A minibinder against a phenylacetic acid degradation protein

The target is a phenylacetic acid degradation protein from Paracoccus, or possibly one domain of it: MGIRILHADRDAVAATMPAVEGLSNRNGVLHGGAIMGLADHVGGTAATINLGPGQATTTLESKTNFLRPIRIGDTAHARCVALHRGRTAMIWQTTITRDDGKVAAIVTQTQMILEWRDGG

The starting binder is 64 residues long: SFPELDPDEQFVVDLFSDFLAYGKLISKEEFEKLKKIFKKNKDPSIQTMIRILAKKSGYDLDEN

Co-folded model of the target and the binder:
Amino acid sequence: MGIRILHADRDAVAATMPAVEGLSNRNGVLHGGAIMGLADHVGGTAATINLGPGQATTTLESKTNFLRPIRIGDTAHARCVALHRGRTAMIWQTTITRDDGKVAAIVTQTQMILEWRDGG
Amino acid sequence: SFPELDPDEQFVVDLFSDFLAYGKLISKEEFEKLKKIFKKNKDPSIQTMIRILAKKSGYDLDEN
């Protein structure tokens, strides 16, 4: 999918994904599934950076609001930040913008924090 | 705005991204480079990513 991470730390992940023909829907715009895939990747990266020893994460919920189209030839710019970091769950929000700076999508994800326990 | 990643940090992040997206494990050559970065770069996020990459690929960062 051409995703390139440009920044990643415990607080934020930023990435780009070029809107190429292979990711197009029938109307010459970036497919909604590709937008969701971009958000899943940056949210999963952010969540994984925040895990401690013996922890894993899985996506419990992801909600996408598609606000504006991204045309083929443009680039999707994702910025993911934490809304919540708790003991058992984290909430990450990814804002996806176009080259013109306008918001194309907002994705909010709940990532569960799982502990490995003996006696399983 | 975010500080730009230096080339070593970008190397770590690219490997981490590939691991999360595709399950790509690191080679011995990549691990040796990550070890050098781990010793020099004390950023907690970079340290965490290197530890995860090494562990998942079966390398020990604490070996001589």
């Amino acid at each position: 999918m051409g995703i390139r991470i440009l920044h990643a730390d415990r607080d934020a992940v930023a990435a780009t994904m070029p809107a190429v023909e292979g990711l197009s829907n029938r109307n010459g715009v970036l497919h909604g599934g590709a937008i969701m895939g971009l958000a899943d990747h940056v949210g999963g990266t952010a969540a994984t950076i925040n895990l401690g020893p013996g922890q894993a994460t899985t996506t419990l919920e992801s909600k996408t609001n598609f606000l504006r189209p991204i045309r083929i030839g443009d680039t999707a710019h994702a910025r993911c930040v934490a809304l919540h970091r708790g003991r058992t769950a984290m909430i990450w929000q990814t804002t996806i913008t176009r080259d013109d700076g306008k918001v194309a999508a907002i994705v909010t994800q709940t990532q569960m924090i799982l502990e490995w326990r003996d006696g399983g | 705005s975010f500080p730009e990643l230096d080339p070593d940090e970008q190397f770590v992040v690219d490997l981490f991204s590939d691991f999360l997206a595709y399950g790509k494990l690191i080679s011995k050559e990549e691990f040796e480079k990550l070890k050098k970065i781990f010793k020099k770069n004390k950023d907690p996020s970079i340290q965490t990513m290197i530890r995860i990459l090494a562990k998942k690929s079966g390398y020990d960062l604490d070996e001589n």

The site spans two neighboring surfaces of the target: strands that include I5, L6 and H7, and a helical face bearing H41, T45, T48 and I49. The binder's opening loop lies along the strands, its first helix reaches across both surfaces, and its third helix meets the target's D9 and I49.

All structures and outcomes here are computed, and no affinity has been measured. Each trial makes one or more swaps in the template, the best design so far, and is judged against it.

Trial 1 changes D to N at position 14, S to F at 17, L to M at 20 and I to S at 52. The binder's S17 touches the target's I5 and hydrogen bonds to H41, while L20 rests on the target's T45 and T48. D14 and I52 only graze the target. The combination is predicted to impair binding severely. No reliable pose emerges. Phenylalanine cannot make serine's hydrogen bond, but any of the swaps could be responsible.

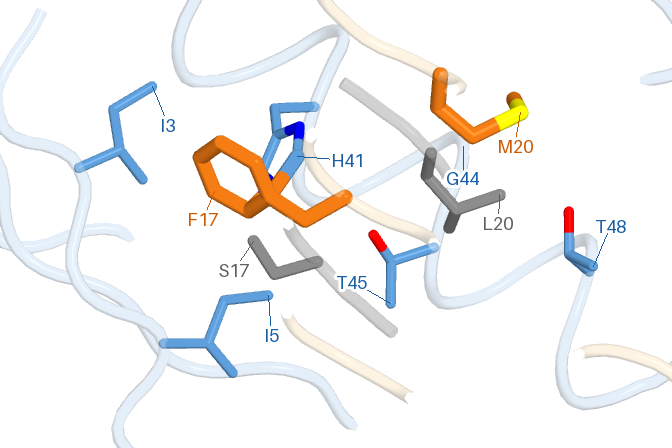
L to M at 20 and S to F at 17 near the target's I5, H41, T45 and T48, with old side chains gray, new ones orange and target residues blue. Dashes in these pictures mark polar contacts in a single prediction; only those that persist from model to model count as bonds in the text.

Trial 2 makes L to N at position 5, D to F at 14, S to T at 17 and L to Q at 20. The binder's L5, in the opening loop, lies against the target's L6 and H7, and the rest are the first-helix positions just described. Predicted binding falls sharply, and the binder's placement becomes uncertain. Replacing two interface leucines with polar amides may cost nonpolar contact.

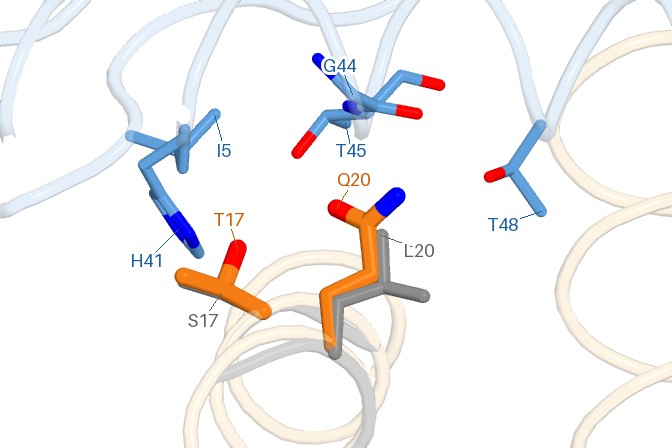
S to T at 17 and L to Q at 20, laid onto the template's pose, near the target's I5, H41, T45 and T48.

In trial 3, S goes to Q at position 17, A to K at 21, S to Y at 45 and M to V at 49. The binder's A21 skims the target's H41. On the third helix, S45 touches the target's D9 and hydrogen bonds to the backbone of its R10, and M49 meets the target's I49. These swaps are predicted to impair binding greatly. The binder adopts a different pose, with K21 forming a salt bridge to the target's D40, Y45 lying among its L23, H31, G33 and A34, and V49 making no lasting contact. New contacts evidently need not make up for the original fit.

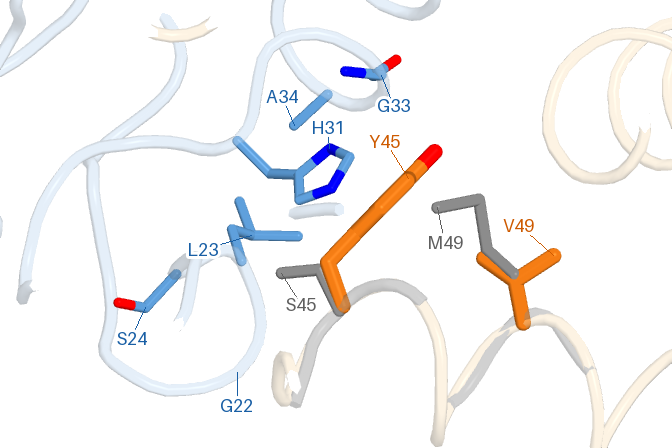
S to Y at 45 and M to V at 49, with the old binder laid onto the new pose, near the target's L23, S24, H31, G33 and A34.

Trial 4 is a single swap, L to M at position 20, where leucine rests on the target's T45 and T48. It is predicted to improve binding, and becomes the template. Methionine keeps those contacts and also reaches the target's G44. Glycine leaves room on a helix surface, which a flexible, unbranched side chain may fill better. Elsewhere, the binder's Q10 gains contact with the target's R4, and the target's A8 trades the binder's V13 for M49.

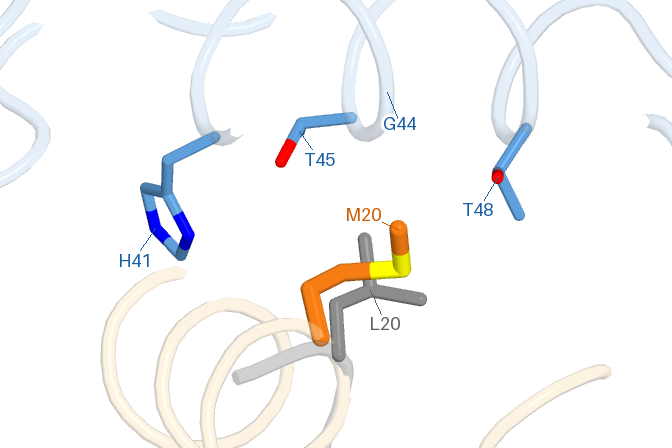
L to M at 20 beside the target's H41, G44, T45 and T48.

Trial 5 changes L to F at position 5, the loop residue against the target's L6 and H7. The swap is predicted to impair binding heavily. There is no dependable pose, so contacts cannot explain why one hydrophobic residue fares so much worse than another in this template.

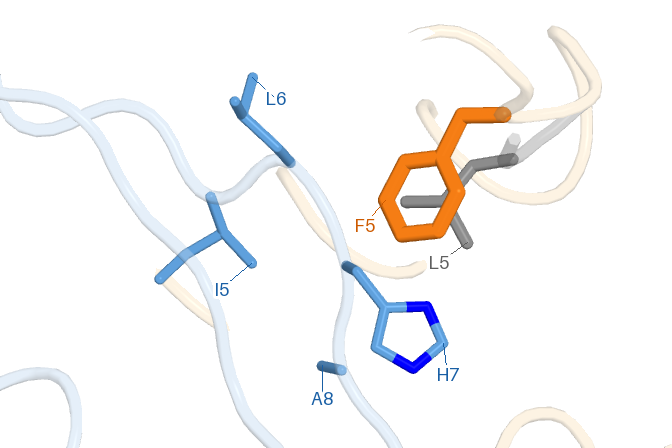
L to F at 5 beside the target's I5, L6, H7 and A8.

Trial 6 combines L to A at position 5, Q to M at 10, F to Y at 16 and A to L at 21. Besides the L5 and A21 contacts, this involves the binder's Q10, which hydrogen bonds to the target's I5 backbone, and F16, which covers the target's T45, T48 and I49. Binding is predicted to be much weaker, with no convincing arrangement of the chains. The smaller residue at 5 and the loss of the amide at 10 are both plausible causes.

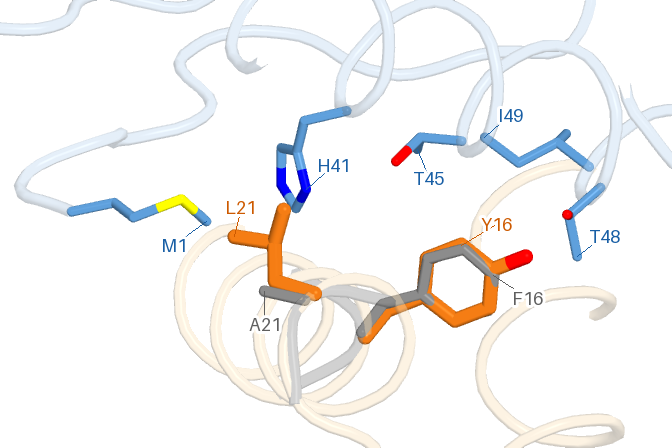
F to Y at 16 and A to L at 21, laid onto the template's pose, near the target's H41, T45, T48 and I49.

Trial 7 brings F to L at position 2, D to T at 14, F to Y at 16 and I to L at 52. The binder's F2 nestles among the target's H7, A12, A14 and R79, and D14 forms a salt bridge with the target's R4 in this template. F16 and I52 both face the target's helix. The set is predicted to impair binding badly. The pose is unresolved, and the lost ring at 2 is only one suspect.

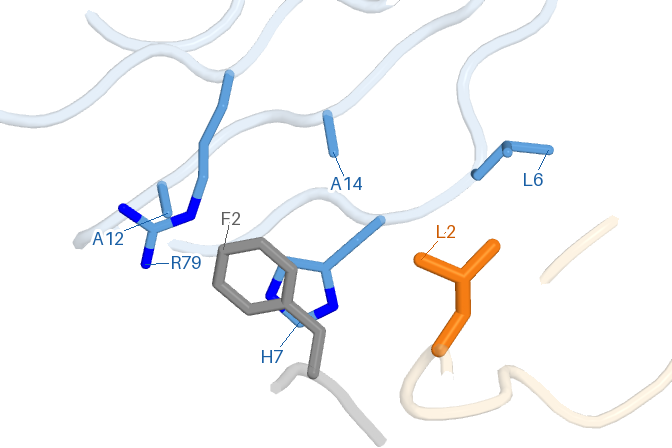
F to L at 2, laid onto the template's pose, near the target's H7, A12, A14 and R79.

Trial 8 swaps L to T at position 5, D to S at 14, F to M at 16 and S to Q at 45. The old residues touch, respectively, the target's L6 and H7, its R4, its helical face, and its D9 and R10. A large loss of binding is predicted. With so much of the interface altered and no trustworthy pose, the cause cannot be singled out.

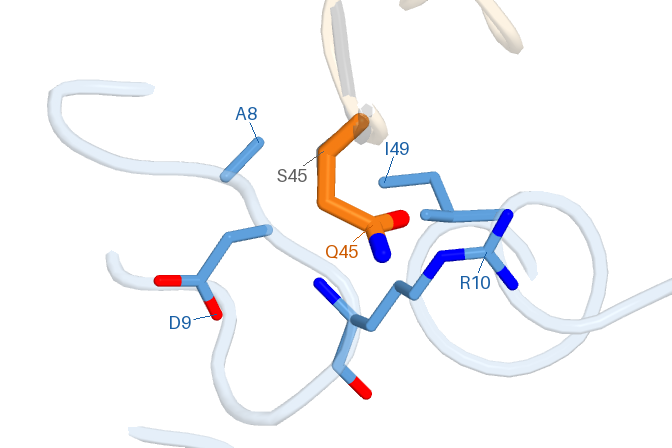
S to Q at 45, laid onto the template's pose, near the target's A8, D9, R10 and I49.

Trial 9 makes F to Y at position 2, L to F at 5, E to K at 32 and F to Y at 38. The binder's F2 and L5 flank the target's H7, while E32 and F38, on the second helix, have no persistent contact with the target. Together the swaps are predicted to impair binding strongly, and no pose is well supported. The swap at 5 did as much alone, so this says little about the others.

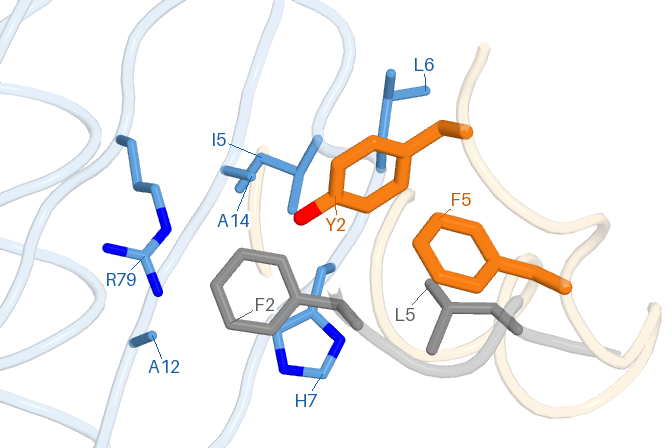
F to Y at 2 and L to F at 5, laid onto the template's pose, near the target's L6, H7, A14 and R79.

Trial 10 changes only F to Q at position 2, the ring among the target's H7, A12, A14 and R79. Predicted binding drops steeply. Glutamine touches and hydrogen bonds to the target's H7 but loses the other partners. This patch seems to need a broad aromatic surface more than a hydrogen bond to the histidine.

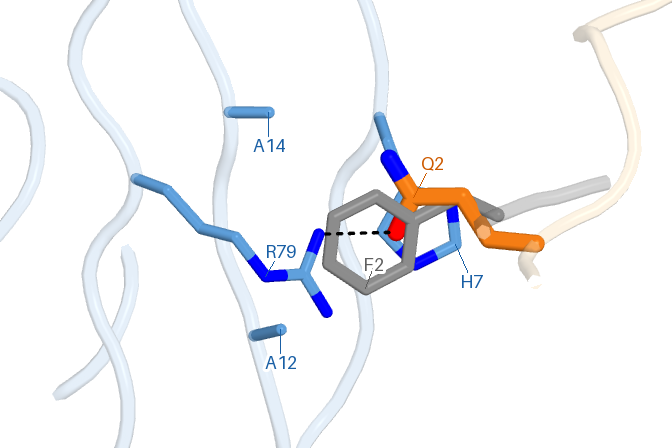
F to Q at 2 beside the target's H7, A12, A14 and R79.

In trial 11, F goes to R at position 2, L to W at 5, F to N at 16 and I to L at 52. The first two residues lie on the target's strands, and the others face its helix. This is predicted to impair binding by a wide margin. No credible pose is found. Arginine might be repelled by the target's R79, and asparagine offers little nonpolar surface, though neither effect is isolated.

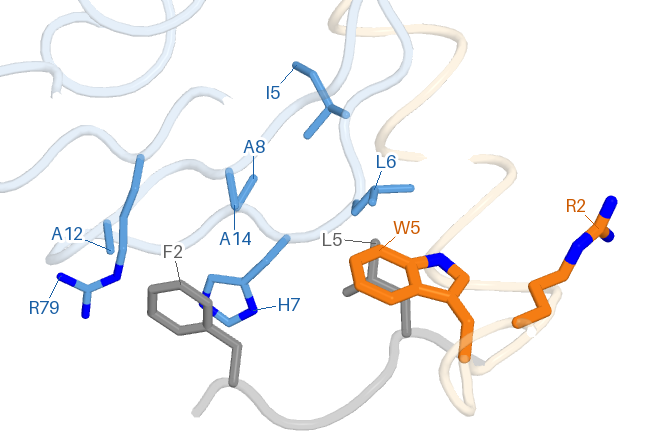
F to R at 2 and L to W at 5, laid onto the template's pose, near the target's L6, H7, A14 and R79.

Trial 12 changes F to H at position 16, where the ring covers the target's T45, T48 and I49. The swap is predicted to impair binding substantially. Histidine retains only the target's T45, while the binder's S17 slips off I5 and M49 off A8. A smaller, more polar ring probably suits these methyl-bearing side chains poorly.

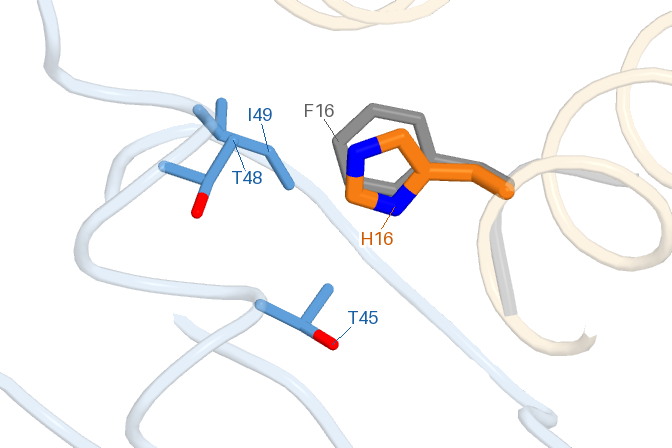
F to H at 16 beside the target's T45, T48 and I49.

Trial 13 combines F to Y at position 2, L to F at 5, Q to R at 10 and T to Q at 48. The loop residues flank the target's H7, and Q10 touches the target's R4 and bonds to its I5 backbone. The binder's T48 touches the target's I49 and hydrogen bonds to the target's R10. The combination is predicted to improve binding, and all four swaps enter the template.

The binder's Y2 keeps the target's H7 and A14, gives up A12 and hydrogen bonds to R79, while F5 adds the target's I5. The binder's R10 preserves the backbone bond despite the like charge of the target's R4, and Q48 bonds to the backbone of the target's I49 and L51. These gains apparently outweigh losses that include the binder's D14 salt bridge. No swap can take sole credit, but since the same loop pair fared poorly in trial 9, its value seems to depend on the rest of the sequence.

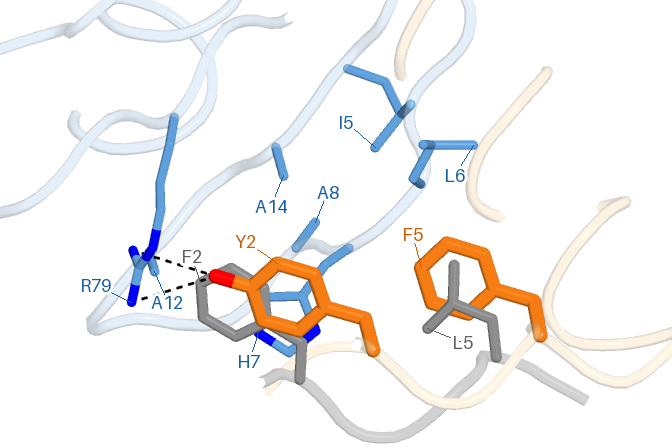
F to Y at 2 and L to F at 5 beside the target's I5, L6, H7, A14 and R79.

Trial 14 changes Y to F at position 59, a loop residue with no regular target contact. Binding is predicted to stay about the same, so the template stands. Phenylalanine makes no lasting contact either, and the hydroxyl presumably matters little here.

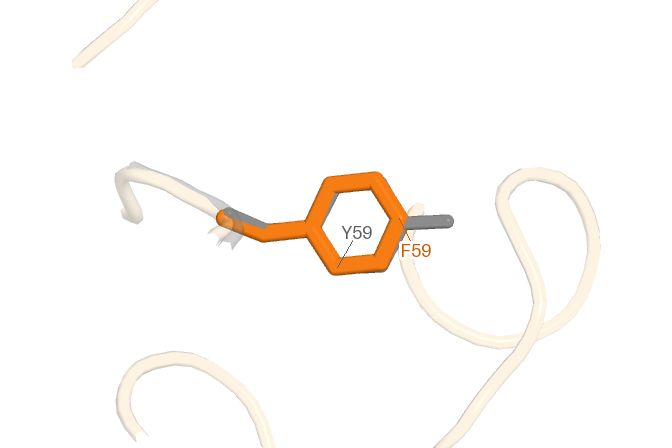
Y to F at 59, with no target residue close enough to be drawn.

Trial 15 makes D to F at position 14, M to A at 20, Y to G at 22 and I to E at 52. The binder's M20 spans the target's G44, T45 and T48, and I52 leans on that same T48. D14 and Y22 just brush the target's R4 and M1. The swaps are predicted to impair binding severely, leaving the pose undetermined. Alanine's short reach, glycine's tendency to loosen helices and the new charge at 52 could all contribute.

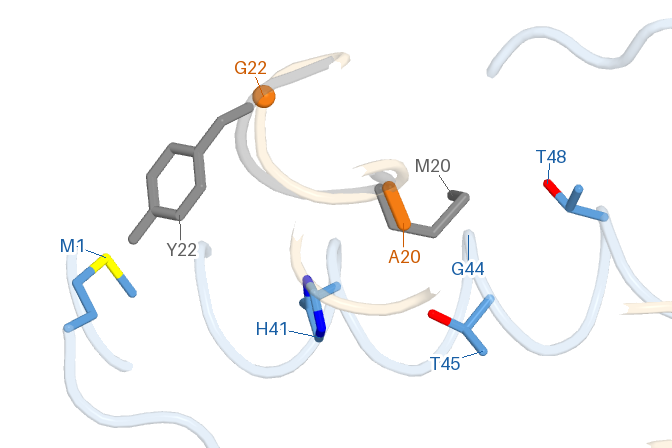
M to A at 20 and Y to G at 22, laid onto the template's pose, near the target's M1, G44, T45 and T48.

Trial 16 swaps F to V at position 5, R to D at 10, M to Q at 20 and M to V at 49. The binder's F5 and R10 hold the target's strand, while the methionines meet its helical face. Predicted binding is far weaker, with no reliable placement. Aspartate might seem a natural partner for the target's R4, but it cannot donate a hydrogen bond as arginine can, and the other swaps all remove nonpolar surface.

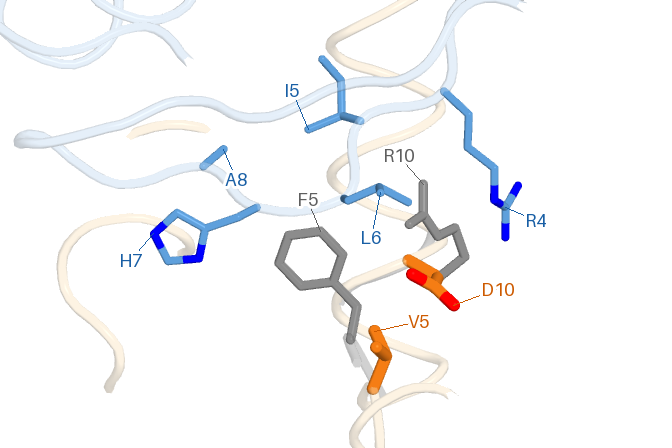
F to V at 5 and R to D at 10, laid onto the template's pose, near the target's R4, I5, L6 and H7.

Trial 17 changes V to A at position 12, K to Q at 35, S to A at 45 and I to V at 52. The binder's V12 and K35 have no sustained target contact. S45 touches the target's D9 and bonds to its R10 backbone, and I52 leans on the target's T48. The set is predicted to improve binding, and becomes the template.

The binder's A45 gives up the hydrogen bond but touches both D9 and I49 of the target, and V52 keeps its predecessor's contact. The binder's A12 and Q35 still make none. Q48 shifts its backbone bond from the target's I49 to T48, and M20 retains only the target's G44. Smaller side chains may let the third helix settle more snugly, though no swap is tested alone.

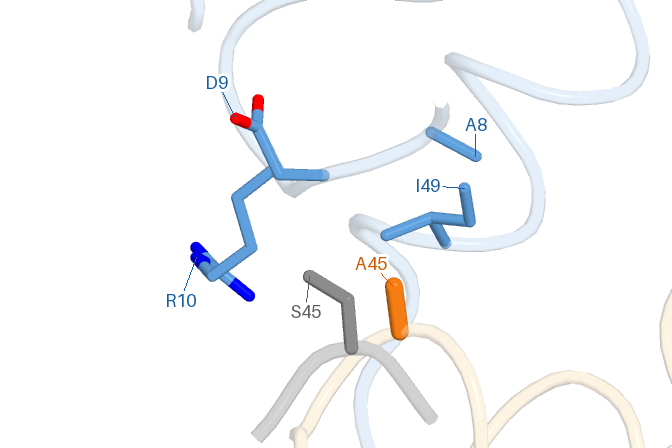
S to A at 45 beside the target's A8, D9, R10 and I49.

That design is the best overall, combining the swaps of trials 4, 13 and 17. It has a confidently modelled interface and is predicted to bind far better than the starting binder.

Its sequence is: SYPEFDPDERFAVDLFSDFMAYGKLISKEEFEKLQKIFKKNKDPAIQQMIRVLAKKSGYDLDEN

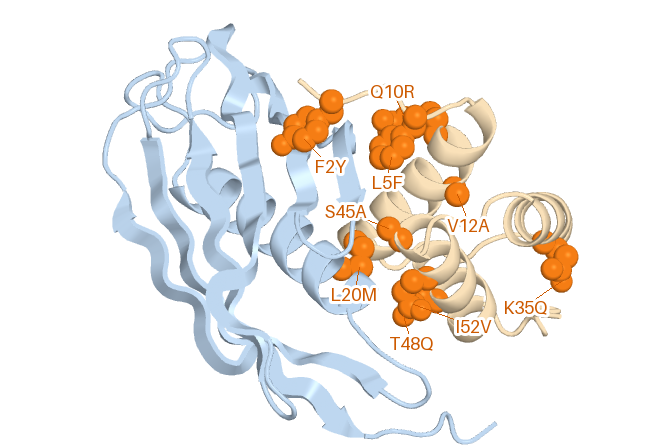
The whole final complex, with the target pale blue, the binder pale orange and side chains that differ from the start as orange spheres.

Along this target's strands, the predictions favor an aromatic ring at binder position 2, between the target's H7, A14 and R79, and a hydrogen bond donor at 10 for the target's I5 backbone. Position 5 suits a sizable hydrophobic residue, but phenylalanine is favored there only alongside Y2, R10 and Q48. The binder's V13 also keeps its contact with the target's I5 in the best design.

On the helical face, they favor phenylalanine at binder position 16 over the target's T45 and T48, and methionine at 20 reaching G44, with serine retained at 17 to bond with H41. Less firmly, they favor a third helix with small nonpolar residues at 45 and 52, glutamine at 48 for the target's backbone, and methionine at 49 against the target's I49.

The clearest thing to avoid is trading the binder's ring at 2 or 16 for a smaller, more polar side chain, since one such swap at either position sharply weakens predicted binding. Polar residues at 5 or 20 and larger ones at 17 or 45 also appear only in poorly faring designs, though always alongside other swaps.